The target was a DUF4397 domain-containing protein from an unclassified Mucilaginibacter, and the sequence used may represent just one domain of it. The site was a patch of β-strands and their adjoining loops, approached by a helical minibinder of 66 residues.

Target sequence: MIAMLGCGKDNNSNVSAQNVQLLIANLSPDLYPLEFYVNNVRQGSSTTYSFNNTPAYFSLSTTNQSLAIRSSRVTGNLFRIDTTLRSDRRYSLFVVGMYADSTYKRIFLPDDTAAVAPIGKGGRLRFVNGSPGTTSFDVWANGTLAIKNIKFSAVSPYITLPAGSYTFRVFAAGTSKTELASTPYITIQDGRLYTLYSKGIPNRPATDSARLSLAYILNN

Starting binder sequence: MDEDEKVWLFFRRIQASGLDADDKEDRKRFFKRLMRESRGNKDFREWLEETYRLQFGDDDDDFRRR

Structure prediction before any mutation:
Amino acid sequence: MIAMLGCGKDNNSNVSAQNVQLLIANLSPDLYPLEFYVNNVRQGSSTTYSFNNTPAYFSLSTTNQSLAIRSSRVTGNLFRIDTTLRSDRRYSLFVVGMYADSTYKRIFLPDDTAAVAPIGKGGRLRFVNGSPGTTSFDVWANGTLAIKNIKFSAVSPYITLPAGSYTFRVFAAGTSKTELASTPYITIQDGRLYTLYSKGIPNRPATDSARLSLAYILNN
Amino acid sequence: MDEDEKVWLFFRRIQASGLDADDKEDRKRFFKRLMRESRGNKDFREWLEETYRLQFGDDDDDFRRR
């Protein structure tokens, strides 16, 4: 094909991943909308990933090439995705923290179906603390503590919940008096994987767009 | 028992119980019932004690002495 470009370029592109499902969640109140790049080419010509957007999976097929996240707030790449993507797999990328205090970072997670609970045991849920600050969160399900002491930028192990209807609430770790945020009722289904995540800053007024909130992703 | 199994067991049992999960006194009674029913399961009893303390604090010190 293009033999005049030298051997190294063709050989450098021999790992590929087909039908990758990627989700990009911008959980940073102040990094501005994000953009996704493959080999320095922006993907989705006008697509951005904003703090207030509900994240969704999109399909990607790629050679094992340079993958990067950019923001207009930072010169060059904000992050690179160094993890080798695998065909027919799902991944979640969370961008968390603040530009203002240089705490921004990425969390890149496989949404691996191998984590599914045995048949009949229910769904599995993990928690991502995407909320900047020093406070760890406890996560309560239907009035009972379910996940303990998850610090900013940390990801809990999965827990298994019997199928049913759940509301999730977060508290500052070790406390039980002041609910910081909650979800409406969410149906947890047998054989499903969920990522509950927090974003925004605790103790902001309800009218503040950067307020603490919870949302979830159905990963499979 | 690992943490995942303890959490699952608790939610399985309370879901089967018909108790109002939002009622604080019902949850306390349910914890006490589980403690009695779990005398052969040291790990789960320890999890129950810690989880009760984190949710209810000093509201009922009797729980720890059972």

All structures and all gains or losses in binding described here were computed, and none was checked by experiment.

In the starting model, binder helix 1 lay across the target's Thr144, Ala146 and the stretch from Ile159 to Ala163. Helix 2 reached the loop at Gly143, and helix 3 met Trp140 and Leu145. Each design was built on the best one so far, its parent, and compared with it. Substitutions always refer to the binder.

The first design carried E50V in helix 3, where the glutamate only grazed the target's Lys148. The predicted effect was negative. Val50 made no lasting contact, and binder Val7 and Gln55 came away from target Ile159 and Leu145, respectively. An acid near the lysine may have helped even without a salt bridge, or the β-branched valine may have suited the helix poorly.

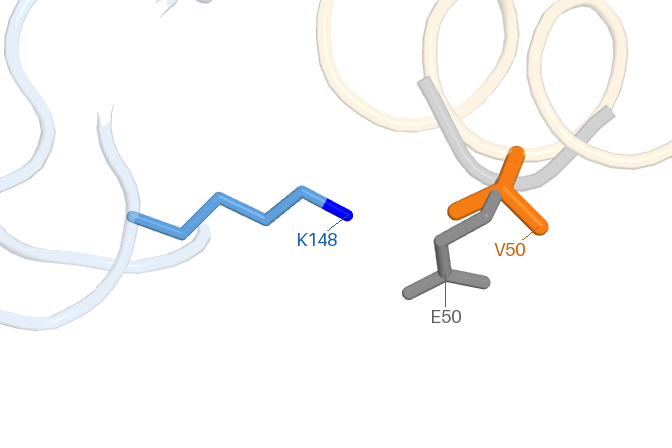
E50V beside target Lys148, with the old side chain in gray, the new one in orange and target residues in blue. In every panel, a dashed line is a polar contact in that particular model; the text goes by what most predictions agree on, which may be fewer bonds.

F10M+F11L changed two aromatics in helix 1. Phe10 had rested against target Thr144, while Phe11 covered Ala141, Thr144, Ala146, Leu161, Pro162 and Tyr166. Predicted affinity was essentially unchanged, and the parent was kept. Met10 still met Thr144, and Leu11 retained Thr144, Pro162 and Tyr166. Binder Val7 and Trp8 picked up Ala146 and Leu161, perhaps compensating for the smaller side chain, while binder Asp4 lost its polar bonds to Arg124 and Thr160.

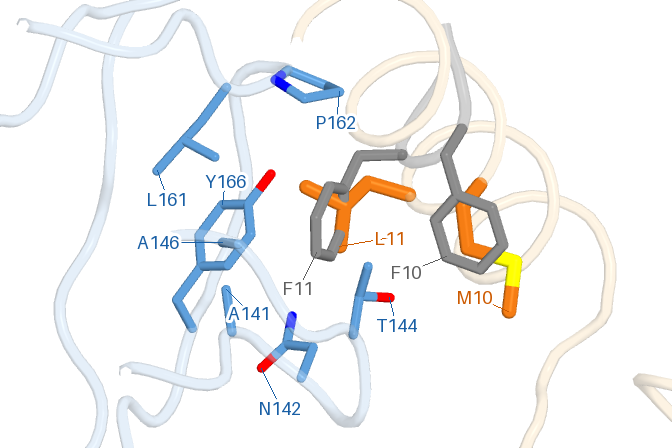
F10M+F11L with target Ala141, Thr144, Ala146, Leu161, Pro162 and Tyr166.

L54A shortened a helix 3 leucine that lay against the target's Leu145. This was computed to be unfavorable. Ala54 only brushed Trp140, Leu145 and Ser176, and the neighboring binder Gln55 lost its hold on Leu145 and Ser176. A methyl group was probably too short to cover this hydrophobic patch and steady the helix.

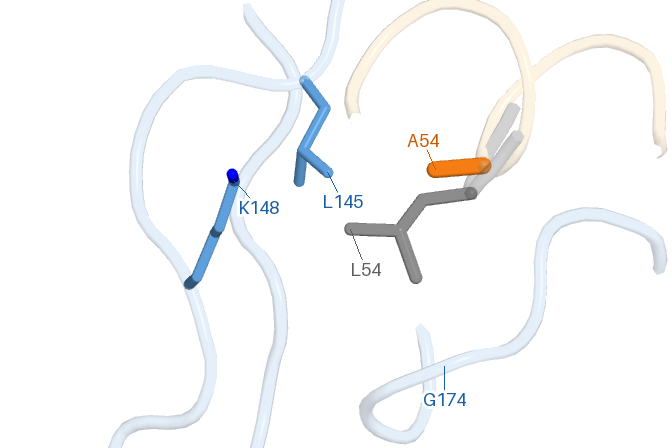
L54A near target Leu145, Lys148 and Gly174.

Next came W8Y+E50D. Trp8 had hydrogen-bonded to the backbone of target Lys121 and lain against that residue, Thr160 and Pro162; Glu50 was at the fringe near Lys148. The predicted effect was neutral, so neither substitution was carried forward. Tyr8 reproduced the tryptophan's contacts, suggesting that another aromatic with a hydrogen-bond donor could do the same job. Asp50 formed no persistent contact, but unlike valine it preserved the negative charge.

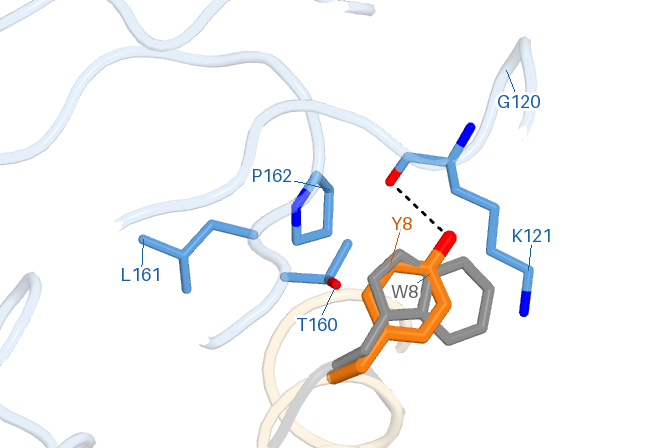
W8Y with target Lys121, Thr160, Leu161 and Pro162.

R27D reversed the charge of the helix 2 arginine, which lay over target Gly143 and hydrogen-bonded to its backbone. Predicted affinity decreased sharply. The binder could no longer be placed reliably, leaving no contacts to interpret. Aspartate is short and cannot donate a side-chain hydrogen bond, so it was plausibly a poor partner for the loop's backbone carbonyls.

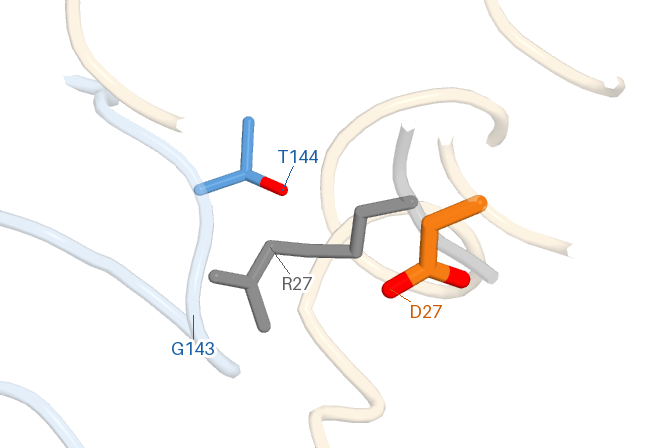
R27D laid onto the parent's pose, beside target Gly143 and Thr144.

L54S returned to the leucine that covered target Leu145. The predicted effect was strongly negative. Ser54 made only glancing contact with Trp140, Leu145, Thr175 and Ser176. Serine fared worse than alanine, probably because it gave up the same bulk while also putting a hydroxyl beside a nonpolar surface and favoring the helix less.

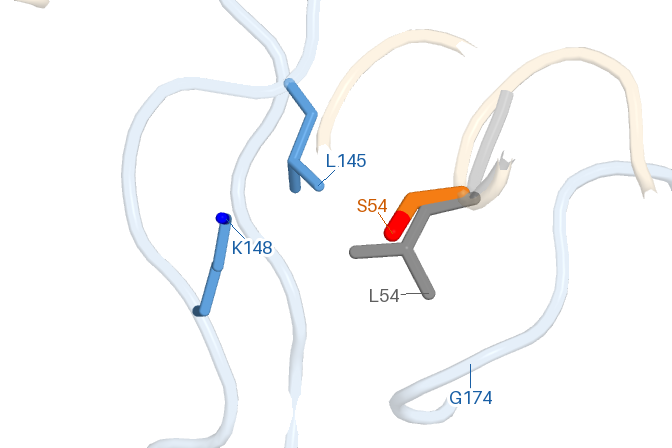
L54S near target Leu145, Lys148 and Gly174.

W8A+F11L reduced both the tryptophan spanning target Lys121, Thr160 and Pro162 and the phenylalanine on the adjacent hydrophobic patch. The pair was computed to be highly unfavorable, and no dependable binding mode emerged. Leu11 had been tolerated alongside Met10, which made the loss of the tryptophan the likelier cause. However, Trp8 had broadened its contacts in that earlier design, so shrinking both residues together may have mattered.

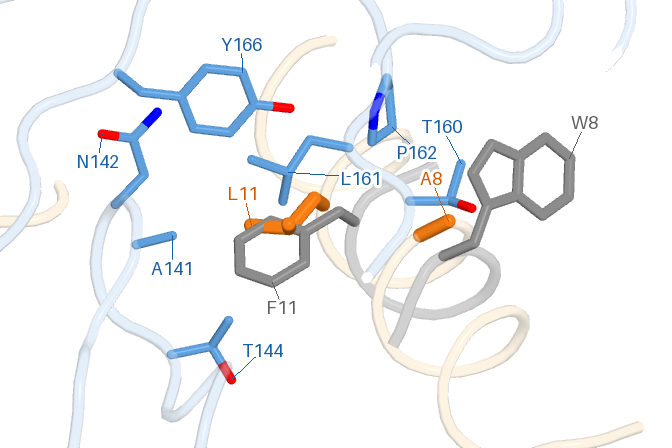
W8A+F11L with target Ala141, Thr144, Thr160, Leu161, Pro162 and Tyr166.

D4F replaced an aspartate that formed a salt bridge with target Arg124, hydrogen-bonded to the side chain and backbone of Thr160, and touched Ile159. Predicted affinity decreased steeply, and the modelled placement became uncertain. The missing polar bonds were probably not the whole explanation, since F10M+F11L had shed them at no net cost. More likely, a bulky ring did not fit this polar edge of the site.

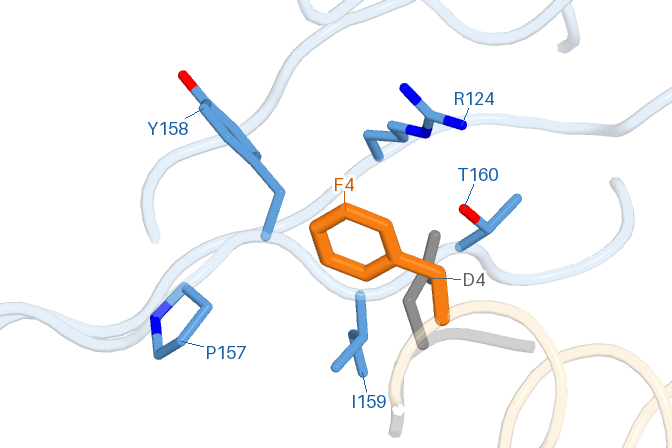
D4F with target Arg124, Pro157, Tyr158, Ile159 and Thr160.

In E3Y+F11L, the outgoing residues were Glu3, salt-bridged to target Lys148, and Phe11, with its broad footprint around Leu161 and Pro162. The predicted effect was positive, and this design became the parent. Tyr3 lay along Lys148 and hydrogen-bonded to the backbone of Leu145, while Leu11 kept Pro162 and Tyr166. Binder Val7, Trp8 and Trp47 gained contacts with Ala146, Leu161 and Thr144, respectively, and Asp4 again lost its polar bonds. The tyrosine's combination of packing and hydrogen bonding offered a plausible explanation, although the two substitutions were not tested separately.

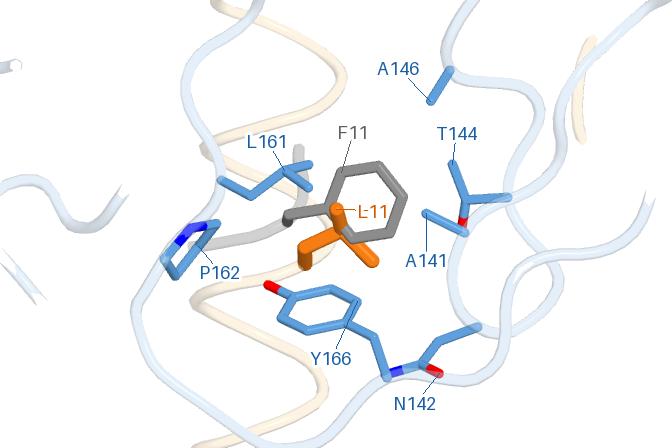
F11L with target Ala141, Thr144, Ala146, Leu161, Pro162 and Tyr166.

Y3F removed only the hydroxyl from the new tyrosine, which had been bonded to target Leu145 with its ring against Lys148. This was computed to be unfavorable. Phe3 still touched Leu145, Ala146 and Lys148, but the hydrogen bond was gone, as was the contact between binder Trp47 and Thr144. The hydroxyl therefore appeared to contribute something that ring packing could not replace.

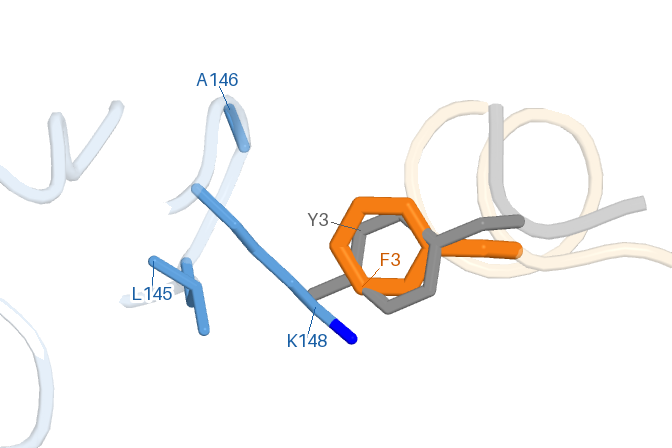
Y3F beside target Leu145, Ala146 and Lys148.

Y3V+L11K altered the same tyrosine, at target Leu145 and Lys148, together with the leucine facing Pro162 and Tyr166. Predicted affinity decreased greatly, and the model gave no trustworthy arrangement of the complex. Valine offered neither ring nor hydroxyl, and lysine would have brought a charge onto a largely nonpolar patch. Either or both could have been responsible.

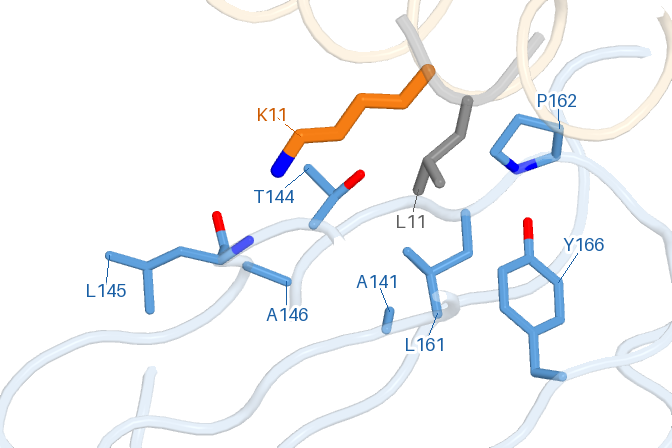
L11K laid onto the parent's pose, near target Ala141, Thr144, Leu161, Pro162 and Tyr166.

W8E+Q55L involved both helix 1 and helix 3. In this parent, Trp8 contacted target Lys121, Thr160, Leu161 and Pro162, while Gln55 lay against Trp140 and hydrogen-bonded to the Gly143 backbone. The predicted effect was severely negative, with the binder's position left unresolved. Glutamate lacked the indole's broad face, and leucine lacked the amide's hydrogen bonding. The result echoed the earlier design without an aromatic at position 8, but did not isolate that position.

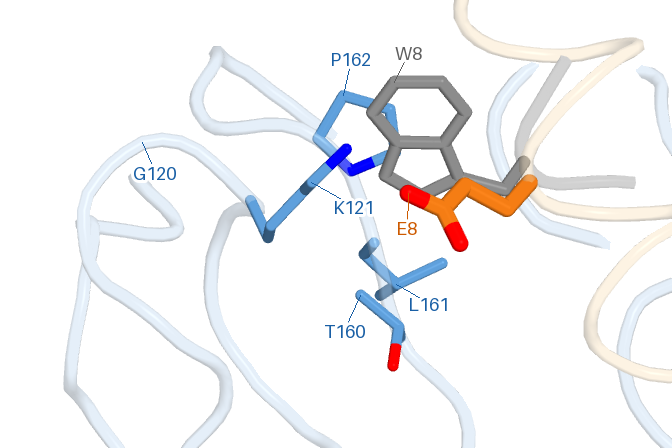
W8E with target Lys121, Thr160, Leu161 and Pro162.

K6S changed a helix 1 lysine that had no regular partner on the target. Predicted affinity stayed about level, and the lysine was retained. Ser6 also remained clear of the target, as expected for a position outside the interface.

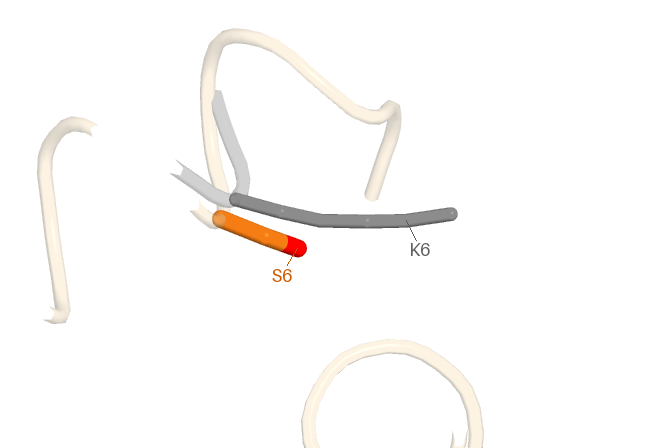
K6S, with no target residue close enough to be drawn.

T51Q changed a helix 3 threonine that likewise made no consistent contact. The substitution was computed to be favorable and was carried into the new parent. Gln51 hydrogen-bonded to the backbone of target Leu145. Its longer side chain apparently bridged a gap that threonine could not, so helix 3 now engaged the backbone of the same residue as binder Tyr3.

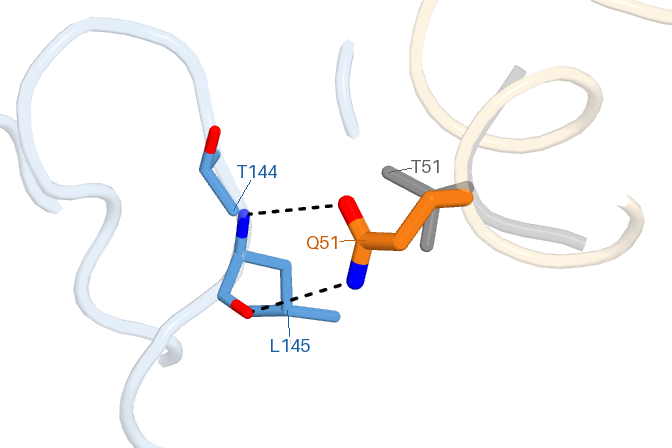
T51Q beside target Thr144 and Leu145.

Y3F+R27N followed. Tyr3 had been bonded to the target's Leu145 backbone and lay against Ala146 and Lys148; Arg27 covered Gly143 and hydrogen-bonded to Thr144 and the Asn142 backbone. Predicted affinity decreased. Phe3 again packed without a hydrogen bond, while Asn27 bonded to the Gly143 backbone in place of the arginine's contacts. Since Y3F alone had been unfavorable in the prediction, the asparagine's share was unclear. Unlike aspartate, it was compatible with a defined complex, perhaps because its amide could still donate a hydrogen bond.

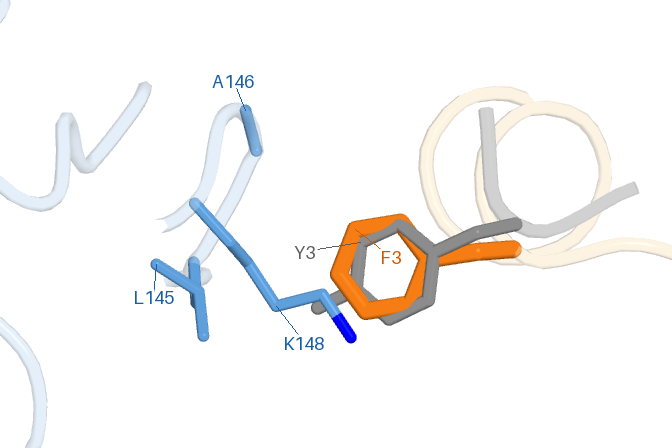
Y3F beside target Leu145, Ala146 and Lys148.

I14Q introduced an amide in helix 1, where the isoleucine had not engaged the target in any sustained way. The predicted effect was negligible, and the parent stood. Gln14 just reached target Asn142, while binder Arg27 lost its hydrogen bonds to Asn142 and Thr144. Those particular bonds thus seemed dispensable, or their loss was offset elsewhere.

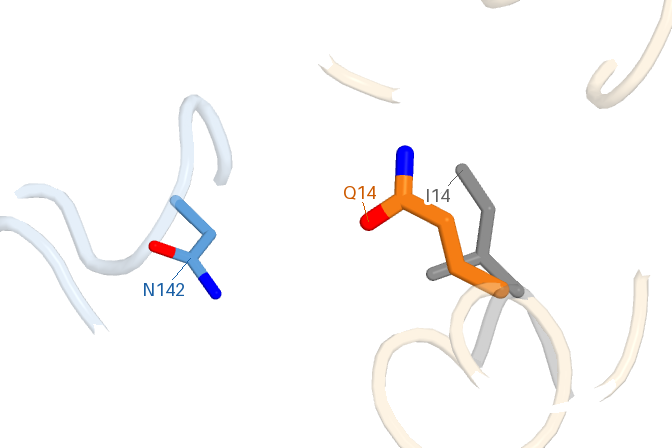
I14Q near target Asn142.

Y3A+F10Y removed the tyrosine from target Leu145, Ala146 and Lys148 and added a hydroxyl to the phenylalanine resting on Thr144. The combination was computed to be unfavorable. Ala3 lost touch with the target, Tyr10 simply kept the Thr144 contact, and binder Arg27 lost its hydrogen bonds. A new salt bridge between binder Asp22 and target Arg169 did not make up the difference. Loss of Tyr3 was the likelier cause, given the Y3F result, though F10Y was not tested alone.

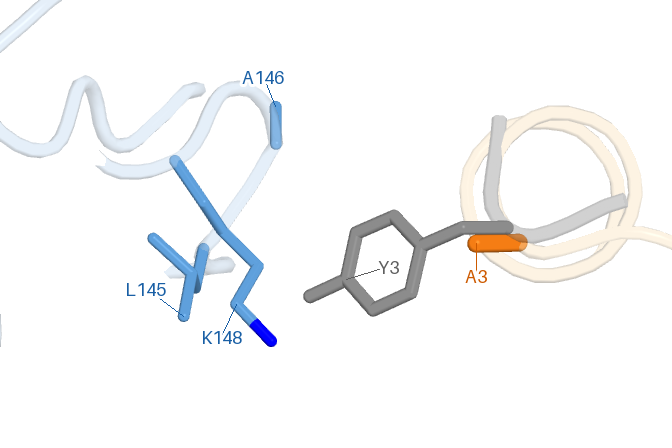
Y3A beside target Leu145, Ala146 and Lys148.

The best design overall carried E3Y+F11L+T51Q. Its predicted affinity was higher than that of the starting binder, and its interface was modelled with confidence.

Final binder sequence: MDYDEKVWLFLRRIQASGLDADDKEDRKRFFKRLMRESRGNKDFREWLEEQYRLQFGDDDDDFRRR

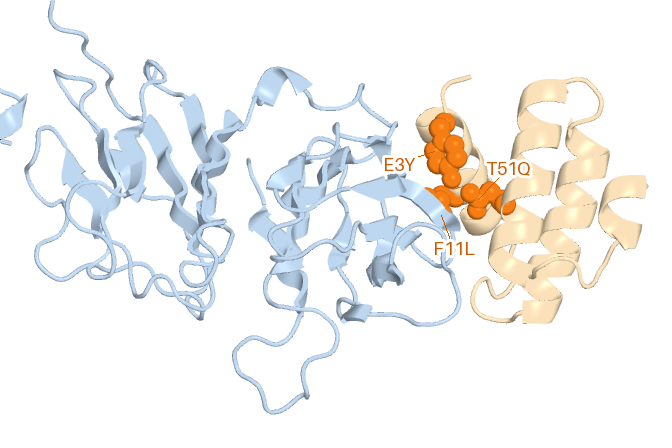
The final complex, with the target in pale blue, the binder in pale orange and the side chains that differ from the start as orange spheres.

Taken together, the predictions favored a binder that covered the target's nonpolar patches and hydrogen-bonded to its exposed backbone. At the target's Leu145 backbone, they favored tyrosine at binder position 3 and glutamine at 51. Around target Lys121 and Pro162, they favored an aromatic donor at binder position 8, tryptophan or tyrosine, next to leucine or phenylalanine at 11. Leucine at 54 suited target Leu145, and a hydrogen-bond donor at 27, preferably the original arginine, suited the Gly143 loop. Binder positions 6, 10 and 14 appeared more permissive.

The predictions argued against phenylalanine at binder positions 3 and 4, aspartate at 27, valine in place of the acid at 50, and small residues at 54. On the less direct evidence of paired substitutions, they also disfavored small residues at 3, a small or acidic residue at 8, and lysine at 11.